An exposed β-strand poses an awkward chemical problem: its backbone offers hydrogen bonds that water already satisfies, so a binder must pair with it while also suiting the mix of oily, polar and charged side chains nearby. Here that strand belonged to the acid stress chaperone HdeB from the Rhizobium/Agrobacterium group. All structures and binding changes below were computed, not measured.

Target sequence: MHSLTKTFLYGLLIASVVSAMNVTSVLASEEGGNVVFNQMLKCLKLPADAPSAYDFMVVAVIKDGSADFLSINFRTPPSEWEKTAAPLIADAITQCEPYSSISGRTEFAVTRELVEAGSKN

Starting 71-residue minibinder: MEIPLEEVYLENYVFKAKEELFKKIFDTKEEAKEEGEEKAKEYIEKEKKEVEVFINKLDDGKYELSIYNLN

The predicted pose of the binder on its target:
Amino acid sequence: MHSLTKTFLYGLLIASVVSAMNVTSVLASEEGGNVVFNQMLKCLKLPADAPSAYDFMVVAVIKDGSADFLSINFRTPPSEWEKTAAPLIADAITQCEPYSSISGRTEFAVTRELVEAGSKN
Amino acid sequence: MEIPLEEVYLENYVFKAKEELFKKIFDTKEEAKEEGEEKAKEYIEKEKKEVEVFINKLDDGKYELSIYNLN
């Protein structure tokens, strides 16, 4: 059995051993999701009577400032309100293009708390 | 890049996509997950694609697997 003893110690160093390329990739993805979320809030129009809690997981792939791929995902069955709101979130992302400072796959949540926090600014 | 097939994805909505690589309906969620993992691995490893995989429960109780190209 070949020894790969270096491999198991690597688990604790994922965040710190990340090469400049890996660190850049992680930061870009996190920054990208924040950029899309904060910018799309300016175009977001949610339906009335929002429930006390909602949670959308958005995947957007940005190429040349535009969302080339766009999906909204649910880990729990979406409410009727969430089903109505999902296309409005997608519209907001498209209406608030371009996202010129980022590219690639982004993933971010849209929750009541995040929307309320972002709307105060 | 290995696609995490979250066993808890119950529903998704795709609003924009360049290319749908695969779509198939299964009688059970387990069949859809197994096929989804195998197909996604093939696209990633053999075709060097980046993919997104979804499993939706349909009104008739069946499960729709779909896979999209993100490249």

The binder's first strand paired with the target backbone at Leu70, Ile72 and Phe74, while several binder side chains gathered around target Phe69. Each step made substitutions in the current lead, the best binder so far, and they were discarded unless noted.

## Step 1: Rearranging acids

For p.Glu50Gln/p.Glu52Ala/p.Leu70Glu, predicted binding weakened relative to the start. Binder Ala52 lost the salt bridge to target Arg105. Binder Glu70 took it over but gave up leucine's contact with target Phe69, perhaps a poor trade. Position 50 stayed off the interface.

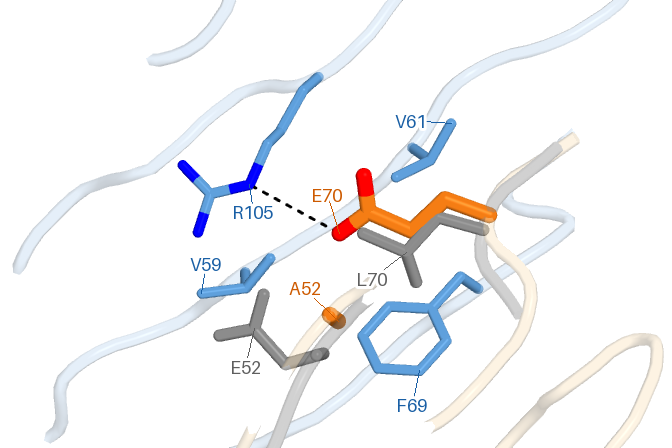
Substitutions p.Leu70Glu/p.Glu52Ala near target Phe69 and Arg105, with old side chains gray, new ones orange and target residues blue. Only one of the repeated predictions is pictured each time, with dashes for its possible hydrogen bonds; the text follows the consensus of the predictions, so the two can differ.

## Step 2: Two loops and a shorter acid

The p.Glu6Lys/p.Ala17Ile/p.Glu52Asp set likely made a far looser binder. It could not be placed reliably, so contacts cannot explain why, though aspartate may have reached target Arg105 less easily.

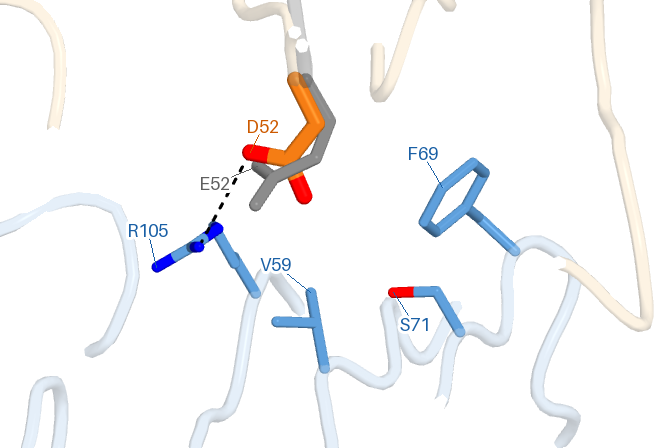
Substitution p.Glu52Asp near target Phe69 and Arg105.

## Step 3: Leucine for a ring

Binding-wise, p.Tyr13Leu/p.Ala17Lys was predicted to be about unchanged. Binder Leu13 kept its backbone bond to target Ile72 but let go of target Phe74, which binder Glu11 now touched. Lysine, like alanine, rested on target Phe69.

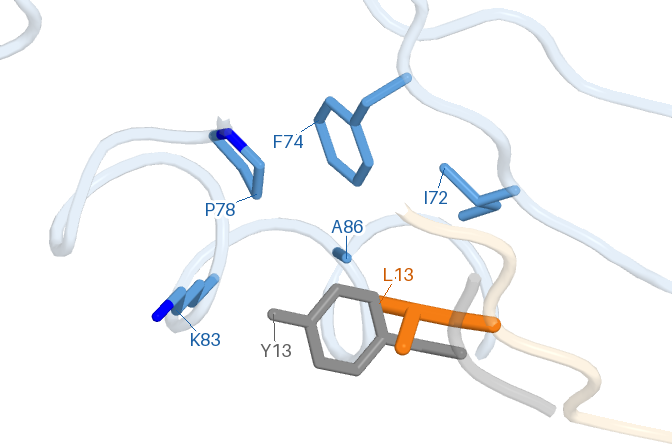
Substitution p.Tyr13Leu beside target Ile72 and Phe74.

## Step 4: Methionine in the strand

In the p.Phe15Met/p.Asn71Tyr variant, the modelled association was weaker. Binder Phe15 had nestled between the target's strand (Leu70, Ile72) and helix (Ala86, Pro87, Ala90). Methionine reached the same residues, but a flexible chain may fill that hydrophobic patch less well. The pose also shifted and binder Tyr71 met target Val61 and Lys63, leaving the cause uncertain.

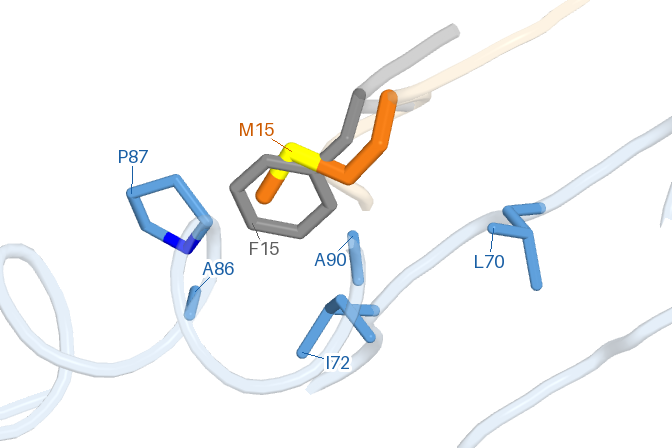
Substitution p.Phe15Met near target Ile72 and Pro87, with the old binder overlaid on the new pose.

## Step 5: The loop before the strand

The computed binding change for p.Glu6Leu/p.Val8Gly was essentially nil. Both new residues only grazed the target. In a shifted pose, binder Leu10 lost its backbone bond to target Phe74 while binder Tyr9 gained target Thr76 and Pro77, possibly compensating.

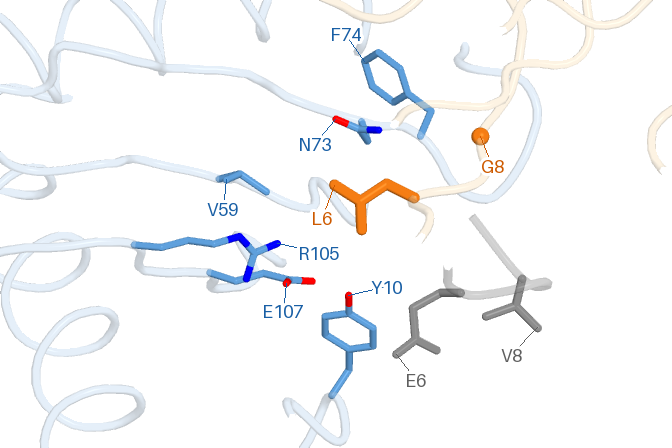
Substitutions p.Glu6Leu/p.Val8Gly near target Asn73 and Phe74, with the old binder overlaid on the new pose.

## Step 6: Larger hydrophobic side chains

Introducing p.Val14Leu/p.Ala17Met left predicted binding about as it was. Both positions still lay against target Phe69, and leucine also reached target Ser71 as the pose moved. The extra bulk brought no evident benefit.

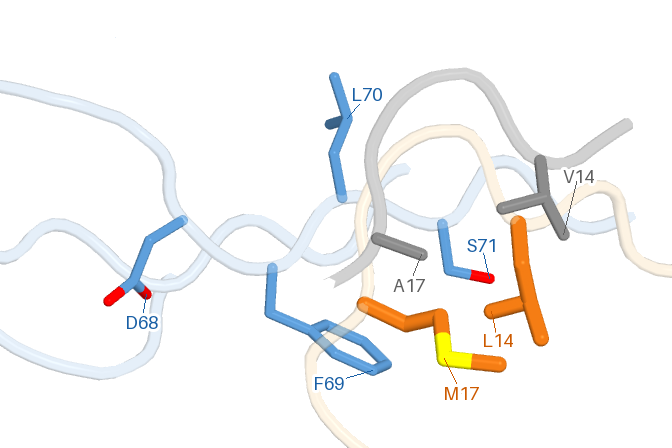
Substitutions p.Val14Leu/p.Ala17Met around target Phe69 and Ser71.

## Step 7: Relocating a positive charge

With p.Val8Leu/p.Tyr9Arg/p.Lys18Ser, predicted binding weakened. No trustworthy pose emerged. Removing binder Lys18's salt bridge to target Asp68, or the tyrosine ring from target Asn73 and Arg75, could have contributed.

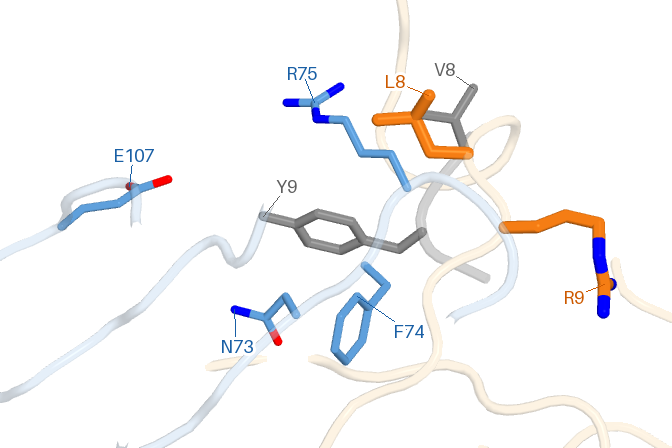
Substitutions p.Tyr9Arg/p.Val8Leu near target Asn73 and Arg75, with the variant overlaid on the earlier pose.

## Step 8: Small polar residues

The p.Glu6Asn/p.Leu10Ser pair was predicted to make a far tighter binder, and it became the current lead. The contacts do not readily explain this. Binder Leu10 had touched target residues 74 to 77, whereas serine held no stable contact, and binder Asn6 merely brushed target Met57. Binder Val8 gained target Asn73 and binder Tyr9 moved to target Thr76 and Pro77, but binder Glu11 lost its backbone bond.

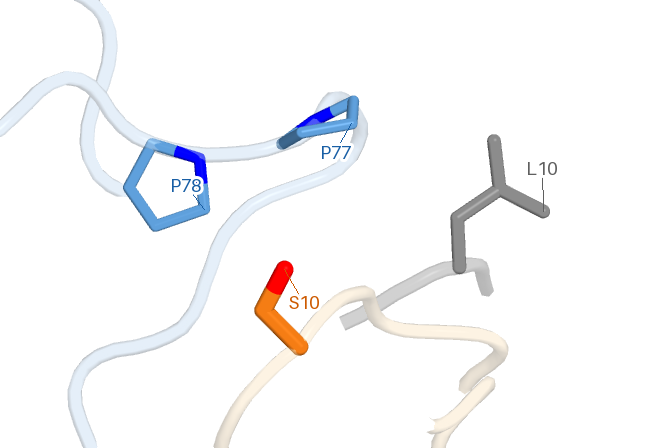
Substitution p.Leu10Ser near target Pro77 and Pro78, with the old binder overlaid on the new pose.

## Step 9: Redistributing aromatics

Predicted binding of p.Tyr13Ser/p.Lys16Phe/p.Asn71Trp was badly impaired relative to the new lead. Binder Lys16 had formed a salt bridge with target Glu97 and a hydrogen bond to the backbone of target Ala67. Phenylalanine supplied neither, a plausible cause that tryptophan's added packing did not offset.

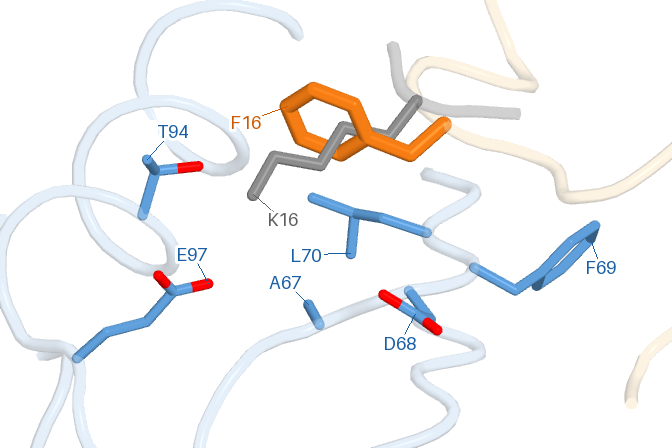
Substitution p.Lys16Phe near target Ala67 and Glu97.

## Step 10: A branch and an acid

In the p.Phe15Ile/p.Ala17Glu variant, the modelled grip was far weaker. Binder Ile15 lost the hydrophobic patch and its backbone bond to target Leu70, while binder Glu17 left target Phe69. Either loss could have mattered.

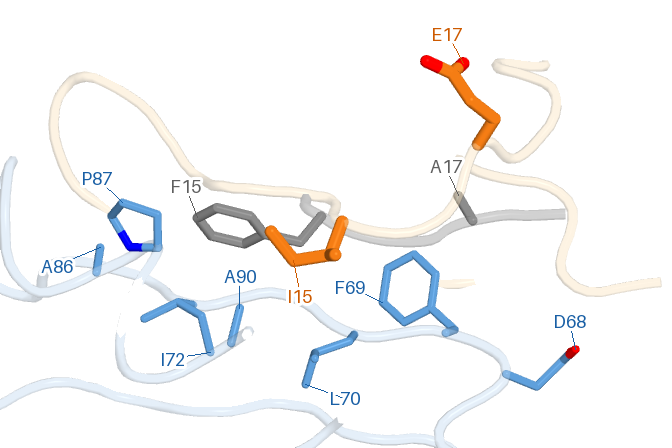
Substitutions p.Phe15Ile/p.Ala17Glu near target Phe69, Leu70 and Ala90.

## Step 11: Branching along the strand

For p.Pro4Phe/p.Asn12Thr/p.Tyr13Ile, computed binding increased, and all three were carried forward. In a shifted pose, binder Phe4 lay against target Arg105, binder Thr12 hydrogen-bonded to target Asn73, and binder Ile13 met target Phe74. Threonine and isoleucine are β-branched and favor strands, which may have helped, but no substitution was isolated.

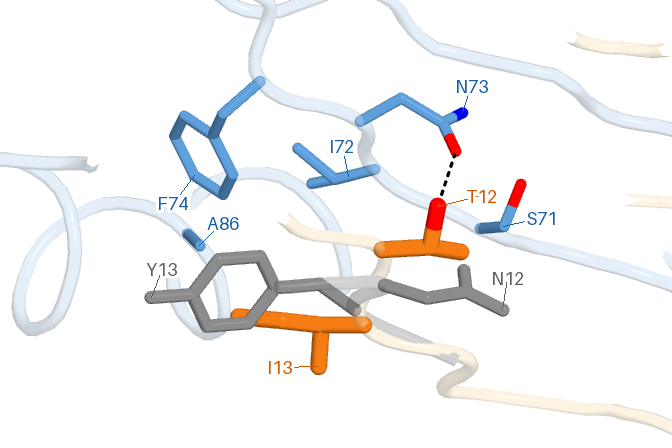
Substitutions p.Tyr13Ile/p.Asn12Thr near target Asn73 and Phe74, with the old binder overlaid on the new pose.

## Step 12: Proline and tyrosine

The expected effect of p.Ser10Pro/p.Ile13Tyr was to weaken binding. In the current lead, binder Ser10 now hydrogen-bonded to the target backbone at Phe74 and Thr76. Proline, lacking both an amide hydrogen and a hydroxyl, lost those bonds. Tyrosine's extra reach to target Lys83 and Ala86 apparently did not compensate.

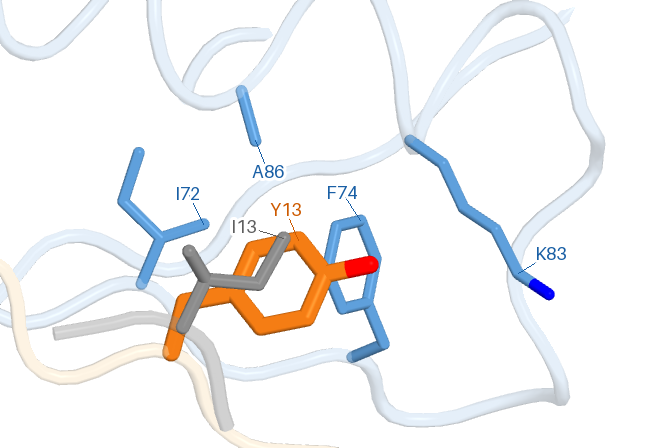
Substitution p.Ile13Tyr near target Phe74, Lys83 and Ala86.

## Step 13: Strand and helix

For p.Tyr9Gln/p.Glu30Phe, the prediction was weakened binding. Binder Tyr9 had spanned target Met57, Asn73, Phe74 and Arg75, and glutamine kept only Asn73. Binder position 30 stayed off the interface, though an indirect effect remains possible.

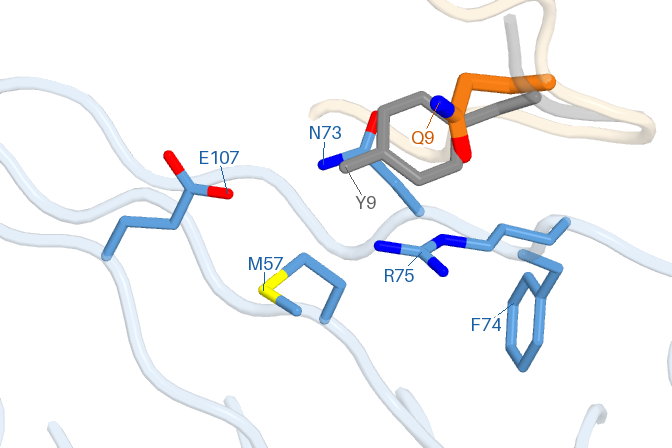
Substitution p.Tyr9Gln near target Met57, Asn73 and Arg75.

## Step 14: Moving a phenylalanine

The p.Glu11Phe/p.Phe15Ile/p.Lys29Thr set was modelled as a far looser binder. Binder Ile15 kept its backbone bond but packed only against target Ala90, while binder Phe11 added contact with target Phe74 and Thr29 on the binder touched nothing. Together with step 10, this suggests isoleucine cannot cover the patch as the ring did.

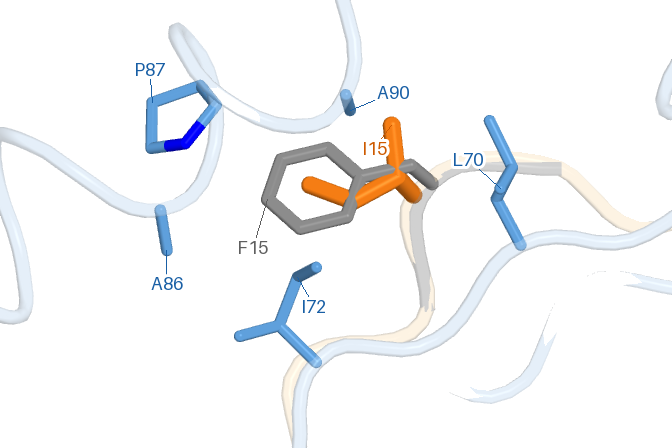
Substitution p.Phe15Ile near target Ile72, Pro87 and Ala90.

## Step 15: Changing surface charges

Binding-wise, p.Glu11Gln/p.Lys29Glu was predicted to be about unchanged. Binder Gln11 preserved the backbone bond to target Phe74 and contact with target Pro78, suggesting the charge was dispensable. Position 29 remained out of contact.

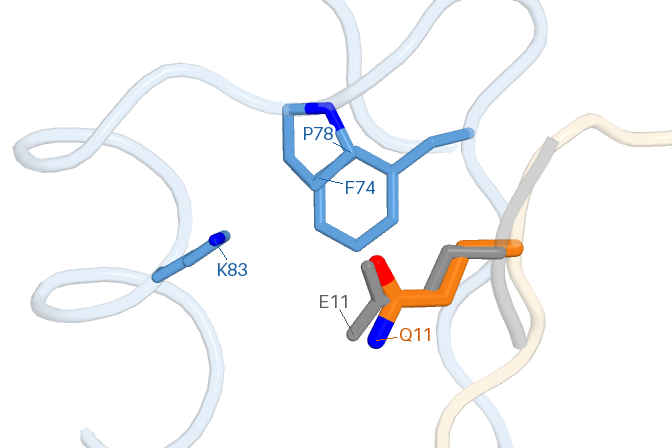
Substitution p.Glu11Gln beside target Phe74 and Pro78.

## Step 16: Replacing glutamates

In the p.Glu2Ile/p.Glu7Gln/p.Glu34Ile variant, modelled binding was about as strong as in the current lead. None of these glutamates had held the target steadily, and their replacements at most skimmed target Val18 and Arg75.

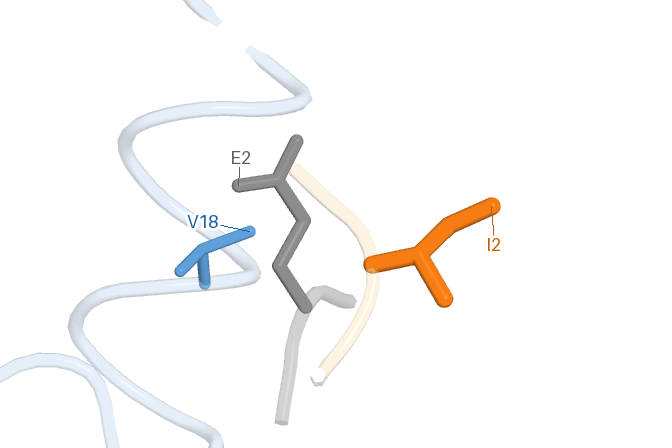
Substitution p.Glu2Ile near target Val18, with the old binder overlaid on the new pose.

## Step 17: A pair of tyrosines

For p.Glu11Tyr/p.Ile13Tyr, computed binding decreased sharply. The pose shifted, yet both positions kept their contacts and binder Tyr13 added target Ala86, so the contacts offer little explanation. Like step 12, this setback included a return to tyrosine at position 13.

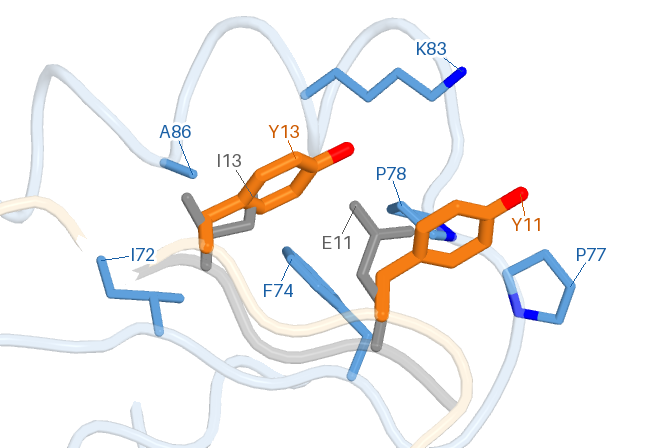
Substitutions p.Ile13Tyr/p.Glu11Tyr near target Phe74, Pro78 and Ala86.

## Step 18: The start of the strand

The predicted effect of p.Glu2Lys/p.Val8Gly/p.Tyr9Leu was to strengthen binding, and the set was kept. Binder Lys2 made no stable contact, while binder Leu9 touched only target Asn73, just as glutamine had, so lost tyrosine contacts alone cannot explain step 13. Glycine may have let the loop resettle: binder Asn6 now leaned on target Met57. Binder Glu52 also gained packing against target Val59 and Arg105.

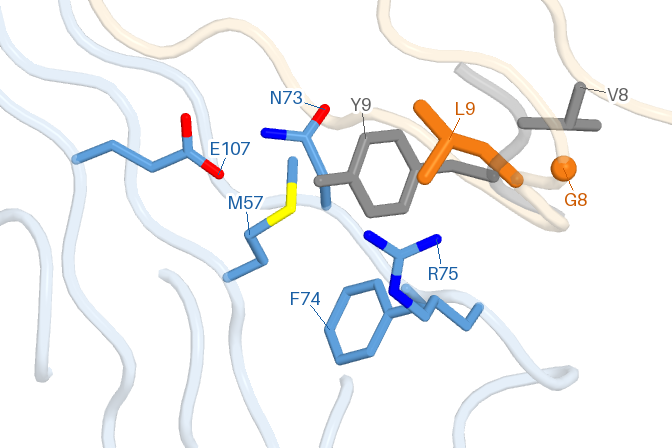
Substitutions p.Tyr9Leu/p.Val8Gly near target Met57, Asn73 and Arg75.

## What this target wants

The best design combined steps 8, 11 and 18, and was predicted to bind far better than the start, with a confidently modelled interface.

Final sequence: MKIFLNEGLSETIVFKAKEELFKKIFDTKEEAKEEGEEKAKEYIEKEKKEVEVFINKLDDGKYELSIYNLN

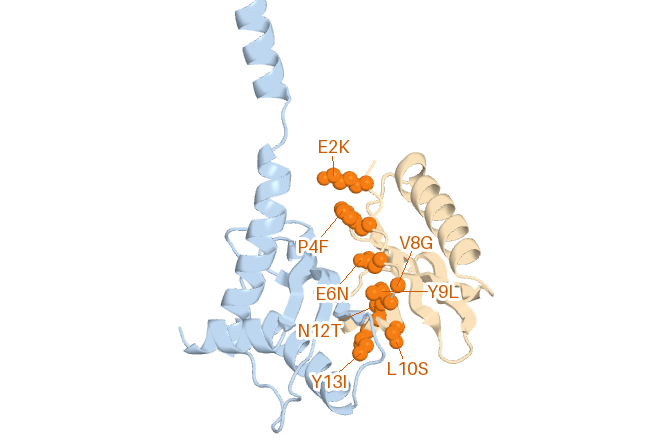
The final complex, with the target pale blue, the binder pale orange and side chains that differ from the start as orange spheres.

The predictions favor a binder strand whose positions 10, 11, 13, 15 and 16 pair with the target backbone. On it, they favor aromatic Phe15 for the hydrophobic patch and positive Lys16 for target Glu97. They also favor small, polar Ser10, β-branched Thr12 and Ile13, and leucine at 9, preceded by Phe4, Asn6 and Gly8. Around the strand, the best design retained salt bridges from binder Lys18 and Glu52 to target Asp68 and Arg105 respectively, and covered target Phe69 with binder Ala17, Phe54, Tyr68 and Leu70.

In the binder, the predictions disfavor isoleucine or methionine at 15, phenylalanine at 16, proline at 10, paired tyrosines at 11 and 13, and shortening Glu52. Because substitutions always came in groups, each of these preferences remains an inference.